# Antibody variants against a Flavobacteriales four helix bundle protein

A phenylalanine on a loop near the N-terminus stood out in this site, lying between the heavy chain (HC) and light chain (LC) of an antibody Fv. It belonged to the target, a four helix bundle protein from Flavobacteriales. All structures and binding outcomes here were predictions, with no measured affinities behind them.

Target sequence: MEVNEPNFDKIYNLEDRLVRFAGECIFFVRKLDKTFELDYYKNQLIRSSGSVALNYGEAQGSITDKDFIFKVSLAVKELKESRNSLKVIDYINEGNLEERKWLLTEVEELIAIASKMINNKK

Starting Fv: VH: EVQLVQSGAEVKKPGSSVKVSCKASGGSINGLLISWVRQAPGQGLEWMGVIYPSVDYTNYAQKFQGRVTITADESTSTAYMELSSLRSEDTAVYYCARTVGPARALVSWGQGTLVTVSS VL: NFMLTQPHSVSESPGKTVTISCTRSSGSILINFVQWYQQRPGSAPTTVIYEDSKRPSGVPDRFSGSIDSSSNSASLTISGLKTEDEADYYCQSLGDSVTSVVFGGGTKLTVL

Structure prediction before any mutation:
Amino acid sequence: MEVNEPNFDKIYNLEDRLVRFAGECIFFVRKLDKTFELDYYKNQLIRSSGSVALNYGEAQGSITDKDFIFKVSLAVKELKESRNSLKVIDYINEGNLEERKWLLTEVEELIAIASKMINNKK
Amino acid sequence: EVQLVQSGAEVKKPGSSVKVSCKASGGSINGLLISWVRQAPGQGLEWMGVIYPSVDYTNYAQKFQGRVTITADESTSTAYMELSSLRSEDTAVYYCARTVGPARALVSWGQGTLVTVSS
Amino acid sequence: NFMLTQPHSVSESPGKTVTISCTRSSGSILINFVQWYQQRPGSAPTTVIYEDSKRPSGVPDRFSGSIDSSSNSASLTISGLKTEDEADYYCQSLGDSVTSVVFGGGTKLTVL
Repeated sequence: MEVNEPNFDKIYNLEDRLVRFAGECIFFVRKLDKTFELDYYKNQLIRSSGSVALNYGEAQGSITDKDFIFKVSLAVKELKESRNSLKVIDYINEGNLEERKWLLTEVEELIAIASKMINNKK
Repeated sequence: EVQLVQSGAEVKKPGSSVKVSCKASGGSINGLLISWVRQAPGQGLEWMGVIYPSVDYTNYAQKFQGRVTITADESTSTAYMELSSLRSEDTAVYYCARTVGPARALVSWGQGTLVTVSS
Repeated sequence: NFMLTQPHSVSESPGKTVTISCTRSSGSILINFVQWYQQRPGSAPTTVIYEDSKRPSGVPDRFSGSIDSSSNSASLTISGLKTEDEADYYCQSLGDSVTSVVFGGGTKLTVL
């Protein structure tokens, strides 16, 4: 696995976690076999996970709460799409098991945290 | 290295509340996910809840829902756990710990705070 | 709504190998990461294994973790036992709800 072992002394803010999630998705899909059915989910996962980091990054520059909520909501939508693509890949038992487990576990936590941010601003 | 330093031991009466503090040094608490875990004398570890201060995210174990409130103050780099309606079975050492990664590994544990509930 | 069951105590001689089990009562052990903690008397716990089998920096390689899907359990294995390894050991898994955790009941390791 190309993912560095966690440095317990490192501090990751939410934006860094989302960027890492997208990067780990890229590393994961690079290792998958090239098949017609897998190519669909690989492309969807790269698209959705990358969009999460971009939308959250843009939300950090928001002037209004309404704009912030909108952009974080887009990030939540893309996290849920990433989760669905990962769930399909996991269902068919493709890719490294520890990497799937890490990605599925992380995406669930990221969804919960980002959803709370939205609710706190409403 | 982030270190967590907790407030001192407390003696409380049944029915009262206790608020334990957990101060982070060596970094801002804002980027940390802080769990609270307790351990009754001679017993195992019991997870109580977690806070992610930068986004005011909290989640509580069902057993403590309604009695526990976990908060944080970024300006002092301190997390707090408040347990209300105390009973004798709440006598325990209360720990804060940094939670990391998707595995929810508990690292950088505070030294623990003994809370004794007696009449 | 699951439990992690550990033996109450285990003992073994210095230099030998011990294995501490952690059995999940319902649902598959495979779906959630398992951590292992060491707690010496009077001290806070410390992490010896995370993400099933990984060691934090500074933990000796004689500590290893593994998962056995057939018995629905995780194991902590300590080889080359030292008297300093005498402690309570807890497994921990992700809980059913997001961000929650579950601890095993703990195992007292005695090194005789």

Numbering ran sequentially along each chain, with antibody residues marked HC or LC. The loop phenylalanine, target F8, initially met HC V100, HC V107, LC Y50 and LC P56. The site continued along a helical face of the target that included K101, W102, E109 and I113.

## Step 1: HC position 55

Substituting V to L at position 55 of the HC made the design rank far lower than the start. In CDR-H2, the valine had rested against target M117 while its backbone hydrogen-bonded to target N120. The variant could not be placed reliably, so crowding by the longer leucine was only a possible explanation. The start remained the current lead.

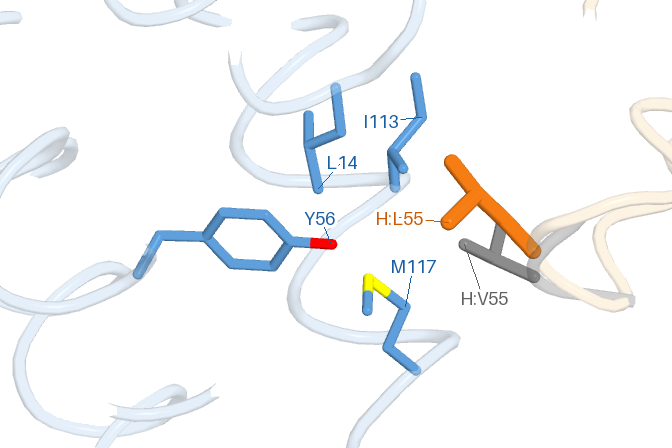
HC V to L at position 55 near target L14, Y56, I113 and M117, with the old side chain gray, the new one orange and target residues blue. In every panel, a dashed line is a polar contact in that particular model; the description keeps to bonds found in a majority of the models.

## Step 2: HC positions 27 and 102

With G to I at position 27 and P to I at position 102, both in the HC, predicted affinity decreased sharply. HC G27 in CDR-H1 had made no lasting contact, whereas HC P102 in CDR-H3 had nestled against target W102, T105 and E106. No dependable complex emerged. Replacing either a glycine or a proline can reshape a loop, so the cause stayed open, and both substitutions were dropped.

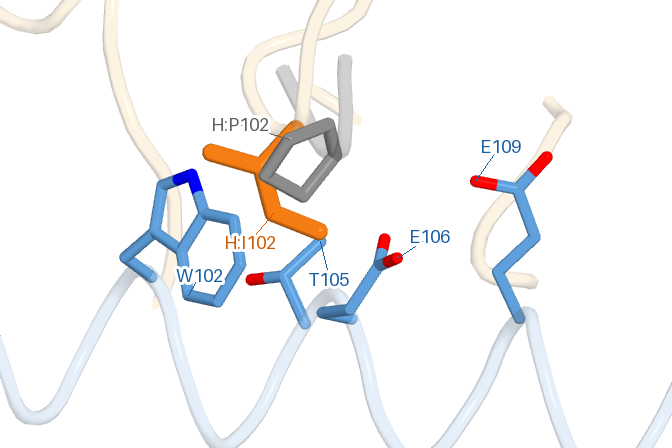
HC P to I at position 102, with target W102, T105, E106 and E109.

## Step 3: HC positions 101 and 105

The HC pair of G to Y at position 101 and A to T at position 105 was computed to be favorable and became the current lead. In CDR-H3, the glycine had only grazed target E106 and E109, but the tyrosine lay against target Y12, R17 and E106. The threonine reached target F8, where alanine had lacked a steady partner. Together these gains apparently outweighed losing the HC V2 contact with target I11 and the HC V55 backbone hydrogen bond to target N120.

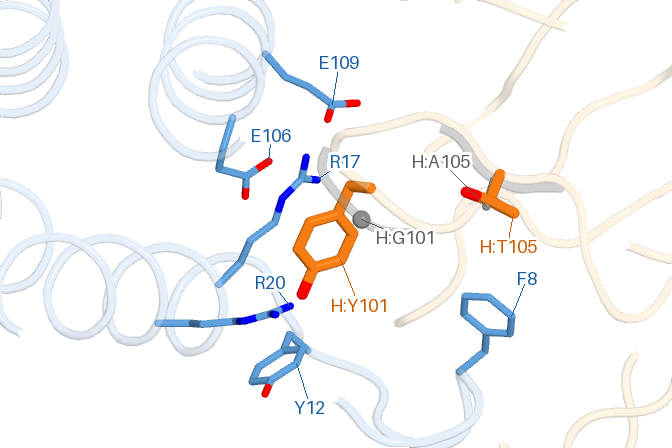
HC G to Y at position 101 and A to T at position 105, with target F8, Y12, R17 and E106.

## Step 4: HC position 101

Y to P at position 101 of the HC was predicted to boost binding and was carried forward. Proline kept the contact with target R17 but gave up those with target Y12 and E106. Elsewhere, HC G31 gained a backbone-to-backbone hydrogen bond with target Y12. Because proline restricts backbone motion, a well-set CDR-H3 shape may have mattered more than the broad surface of tyrosine.

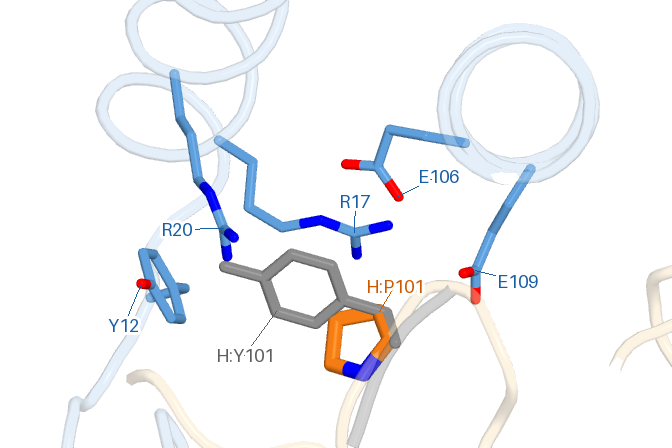
HC Y to P at position 101, with target Y12, R17, R20, E106 and E109.

## Step 5: HC position 52

Y to H at position 52 of the HC was predicted to be very harmful and was discarded. This CDR-H2 tyrosine had hydrogen-bonded to the backbone of target Y12 and L14 and leaned on target I113. Histidine only skimmed target R17 and I113, and the bond between HC G31 and target Y12 vanished. The smaller, more polar ring probably filled this partly hydrophobic space poorly.

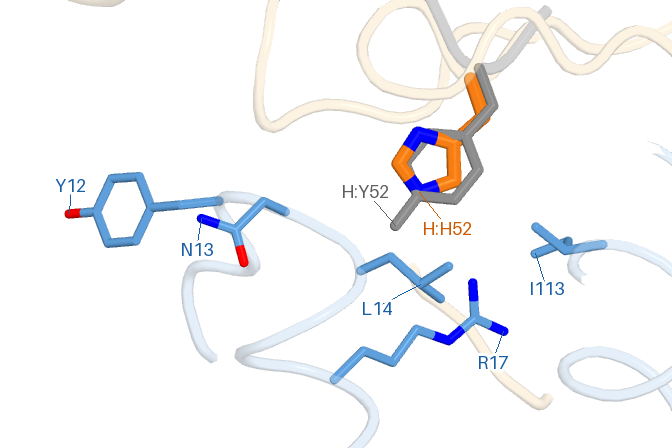
HC Y to H at position 52, with target Y12, N13, L14, R17 and I113.

## Step 6: HC positions 31 and 104

After G to N at position 31 and R to K at position 104 in the HC, predicted affinity increased, and both joined the current lead. In CDR-H1, the asparagine settled against target N13, replacing the glycine's backbone bond to target Y12. In CDR-H3, lysine preserved the salt bridge that arginine had made with target E109. Neither substitution was tried alone, so the gain belonged to the pair.

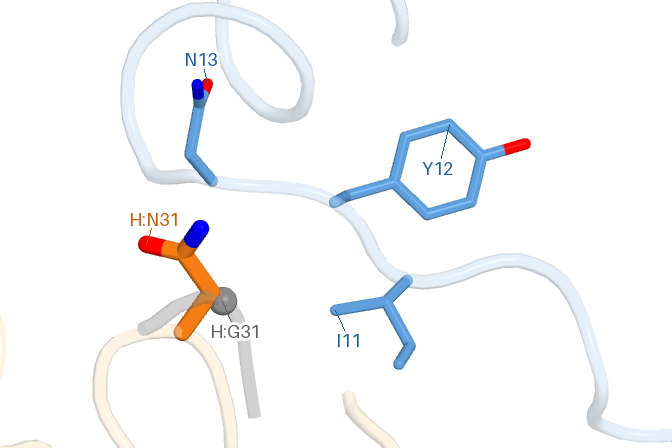
HC G to N at position 31, with target I11, Y12 and N13.

## Step 7: HC position 52

Y to F at position 52 of the HC was predicted to be harmless, leaving the current lead in place. Without the hydroxyl, the hydrogen bonds to the target backbone disappeared, but the ring fitted against target N13, L14 and I113. Set beside the histidine result, this suggested that a hydrophobic six-membered ring mattered more than those bonds.

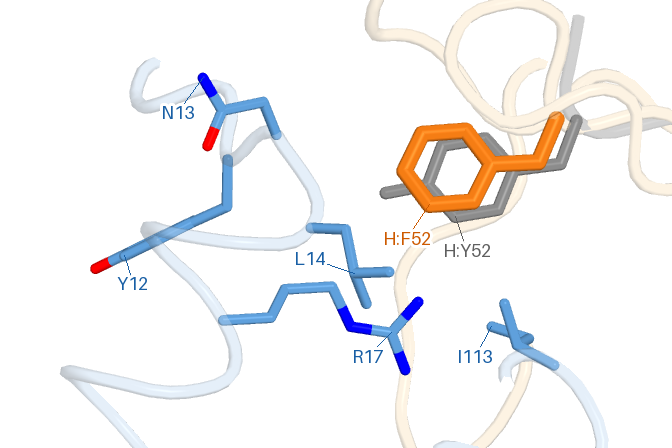
HC Y to F at position 52, with target Y12, N13, L14, R17 and I113.

## Step 8: LC positions 54 and 57

A variant with LC substitutions K to Q at position 54 and S to T at position 57 ranked about level with the current lead and was not kept. Both sat in CDR-L2. Glutamine gave up the lysine's salt bridge to target E98, while threonine traded a faint contact with target P6 for equally faint ones with target E5 and N7. That salt bridge seemed to contribute little.

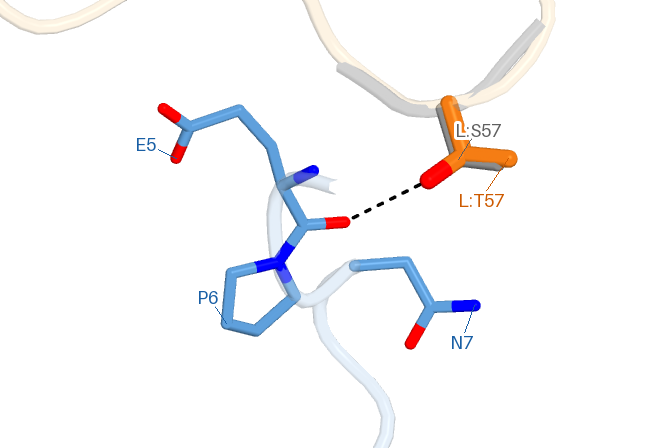
LC S to T at position 57, with target E5, P6 and N7.

## Step 9: LC positions 31 and 52

Predicted affinity hardly moved with I to R at position 31 and D to W at position 52 in the LC, and neither was adopted. The CDR-L1 arginine, like the isoleucine, merely brushed target K101. In CDR-L2, tryptophan exchanged a salt bridge to target K101 for packing along target L97, E98 and K101, and LC L30 lost its backbone hydrogen bond to that lysine. The added surface may have offset the lost polar interactions.

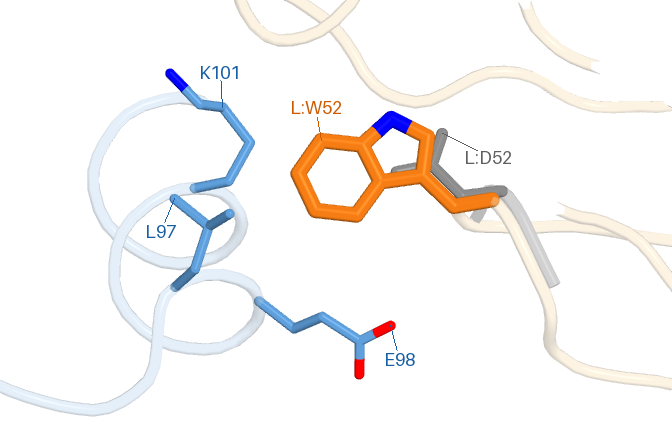
LC D to W at position 52, with target L97, E98 and K101.

## Step 10: HC position 56 and LC position 50

Combining D to G at position 56 of the HC with Y to L at position 50 of the LC was predicted to diminish binding, so the current lead stood. The CDR-H2 glycine retained the backbone hydrogen bond to target N120, and the framework leucine still met target P6 and F8. These unchanged contacts did not explain the decline.

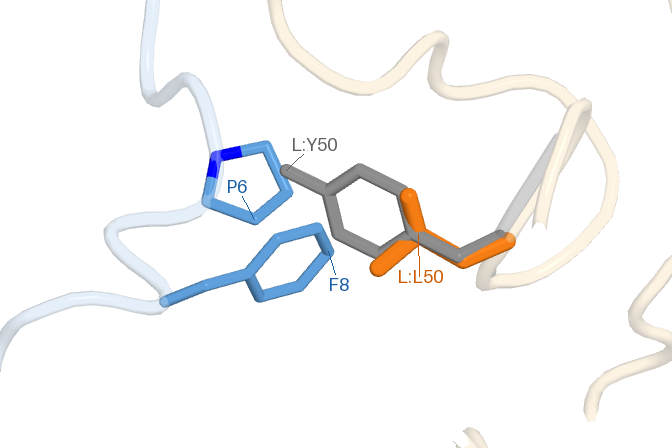
LC Y to L at position 50, with target P6 and F8.

## Step 11: HC positions 52 and 98, LC position 33

Y to V at position 52 and R to Y at position 98 in the HC, with F to D at position 33 in the LC, were computed to be strongly unfavorable and were rejected. HC Y52 had engaged target Y12, L14 and I113. HC R98 in CDR-H3 had hydrogen-bonded to the backbone of target F8 and K10, and LC F33 in CDR-L1 had covered target K101 and W102. With all these regions altered, no trustworthy binding geometry was found, and no single substitution could be blamed.

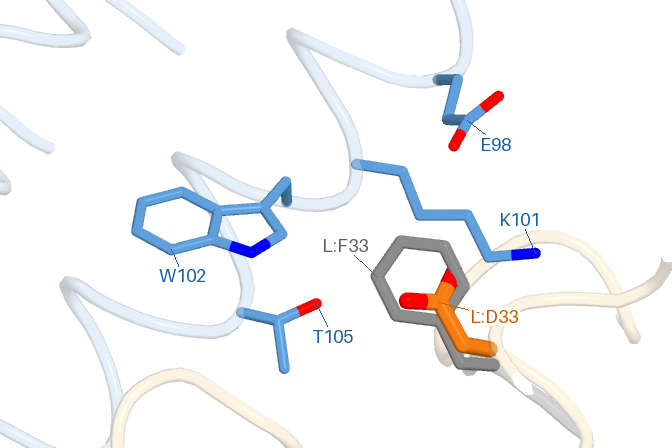
LC F to D at position 33, laid onto the earlier design's pose, with target E98, K101, W102 and T105.

## Step 12: LC position 97

S to D at position 97 of the LC was computed to be neutral and was not retained. Neither side chain at this CDR-L3 position engaged the target consistently, which probably explained the tolerance. HC N31 lost its contact with target N13 at no evident cost.

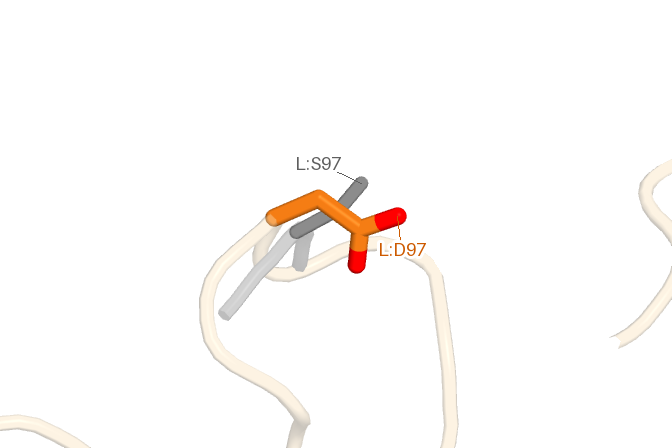
LC S to D at position 97, with no target residue close enough to be drawn.

## Step 13: HC position 33 and LC position 55

L to W at position 33 of the HC, together with R to N at position 55 of the LC, left the ranking essentially unchanged, and the current lead stayed. In CDR-H1, leucine had scarcely reached target R17 and E109, whereas tryptophan hydrogen-bonded to E109 and pressed against it and target I113. The CDR-L2 asparagine lost glancing contacts with target N4 and P6.

CDR-H2 contacts also shifted. HC Y52 lost its bond to target L14, and HC V55 moved from that leucine to target I113 and K116, taking over the backbone bond to target N120 from HC D56. Gains and losses plausibly cancelled.

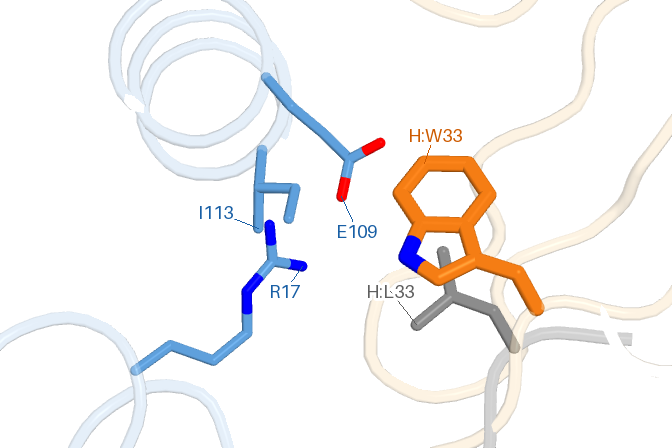
HC L to W at position 33, with target R17, E109 and I113.

## Step 14: HC positions 57 and 104, LC position 57

The variant carrying HC Y to K at position 57, HC K to I at position 104 and LC S to N at position 57 ranked far lower and was set aside. HC Y57 in CDR-H2 had lain across target I113 and K116, HC K104 had paired with target E109, and LC S57 had just reached target P6. The new complex was too uncertain to interpret. Removing the salt bridge and placing a positive charge near target K116 were both possible causes.

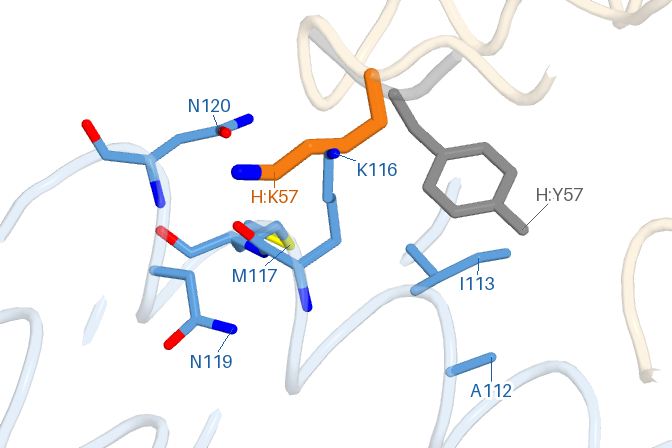
HC Y to K at position 57, laid onto the earlier design's pose, with target A112, I113, K116 and M117.

## Step 15: HC positions 52 and 58, LC position 30

Y to F at position 52 and T to I at position 58 in the HC, plus L to G at position 30 in the LC, were predicted to be helpful and formed the new current lead. HC F52 again swapped hydrogen bonds for a fit against target N13, L14 and I113. HC I58 in CDR-H2 stayed at the fringe of target K116, and LC G30 in CDR-L1 kept the backbone bond to target K101. HC Y57 gained contact with target A112, while HC N31 left target N13.

The phenylalanine alone had been neutral in step 7, so the gain probably required one or both of the other substitutions, although their own contacts did not show why.

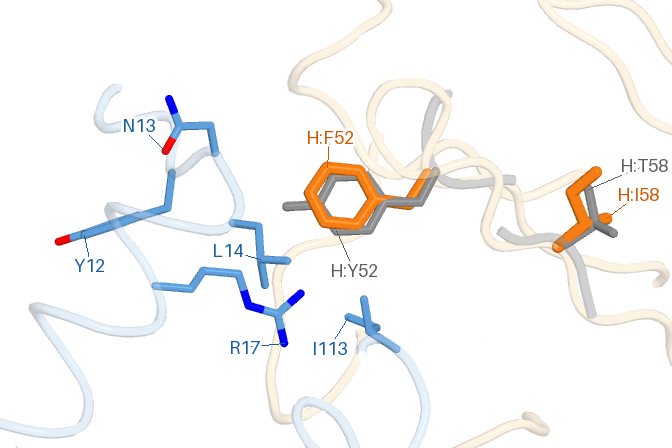
HC Y to F at position 52 and T to I at position 58, with target Y12, N13, L14, R17 and I113.

## Step 16: HC position 57 and LC position 33

With Y to F at position 57 of the HC and F to E at position 33 of the LC, predicted affinity decreased steeply, and both were dropped. HC F57 held on to target I113 and K116 but lost target A112. LC E33 still met target K101, but lost target W102 and brought a negative charge close to target E98. The salt bridge from HC K104 to target E109 also broke. The glutamate was chemically the likelier cause, though it was not isolated.

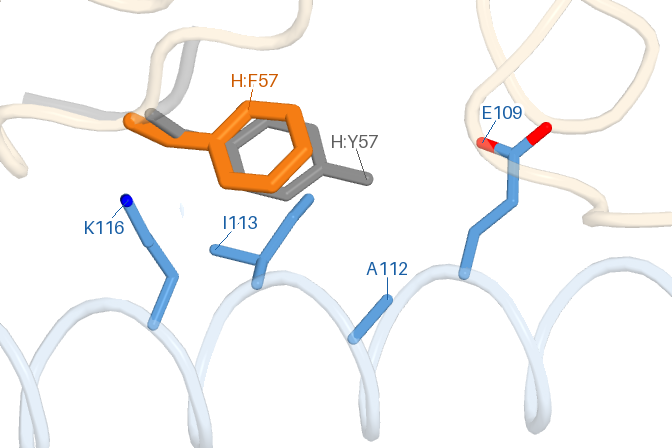
HC Y to F at position 57, with target E109, A112, I113 and K116.

## Step 17: LC position 31

I to L at position 31 of the LC made no appreciable difference to predicted affinity and was not carried forward. Both isomers made only marginal contact with target K101, consistent with a tolerant CDR-L1 position at the rim.

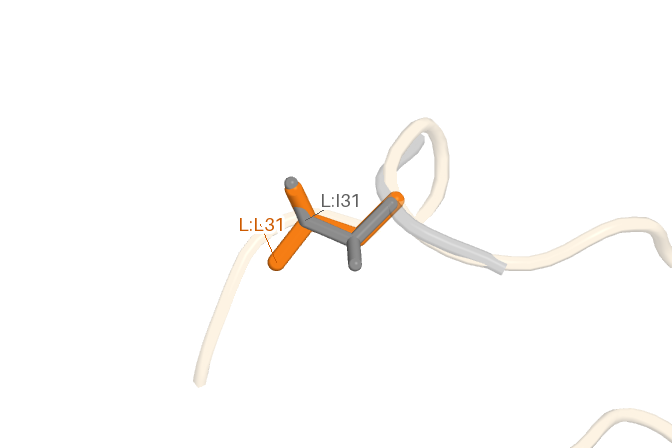
LC I to L at position 31, with no target residue near enough to be drawn.

## The overall best design

The design from step 15 was the best overall and ranked far higher than the start, with a confidently predicted interface. Its new residues were HC N31, F52, I58, P101, K104 and T105, and LC G30.

Final Fv: VH: EVQLVQSGAEVKKPGSSVKVSCKASGGSINNLLISWVRQAPGQGLEWMGVIFPSVDYINYAQKFQGRVTITADESTSTAYMELSSLRSEDTAVYYCARTVPPAKTLVSWGQGTLVTVSS VL: NFMLTQPHSVSESPGKTVTISCTRSSGSIGINFVQWYQQRPGSAPTTVIYEDSKRPSGVPDRFSGSIDSSSNSASLTISGLKTEDEADYYCQSLGDSVTSVVFGGGTKLTVL

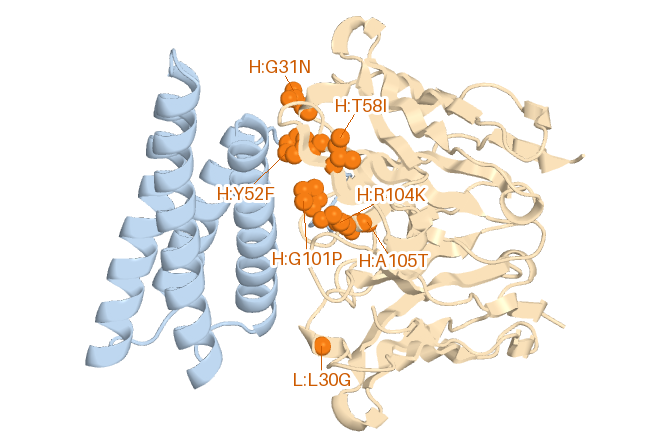
The whole final complex, with the target pale blue, the binder pale orange and side chains that differ from the start as orange spheres.

## What this target wanted from a binder

The predictions favored designs that surrounded target F8 with nonpolar and aromatic side chains at HC V100, HC V107, LC Y50 and LC P56, while HC R98 hydrogen-bonded to the target loop's backbone. The clearest preferences came from single substitutions. HC position 52 suited phenylalanine or tyrosine beside target L14 and I113, and HC position 101 suited proline over tyrosine beside target R17.

Along the helical face, the higher-ranking designs kept a compact HC V55 on target M117, an aromatic HC Y57 over target I113 and K116, and the rings of HC P102 and LC F33 against target W102. They also kept a positive charge at HC position 104 opposite target E109. LC positions 31, 52, 54 and 97 tolerated the changes tried.

The predictions argued directly against histidine at HC position 52 and leucine at HC position 55. Less certainly, because the substitutions came in groups, they disfavored an acidic residue at LC position 33 near target E98, lysine at HC position 57 near target K116, and the loss of HC R98, HC P102, LC Y50 or the charge at HC position 104.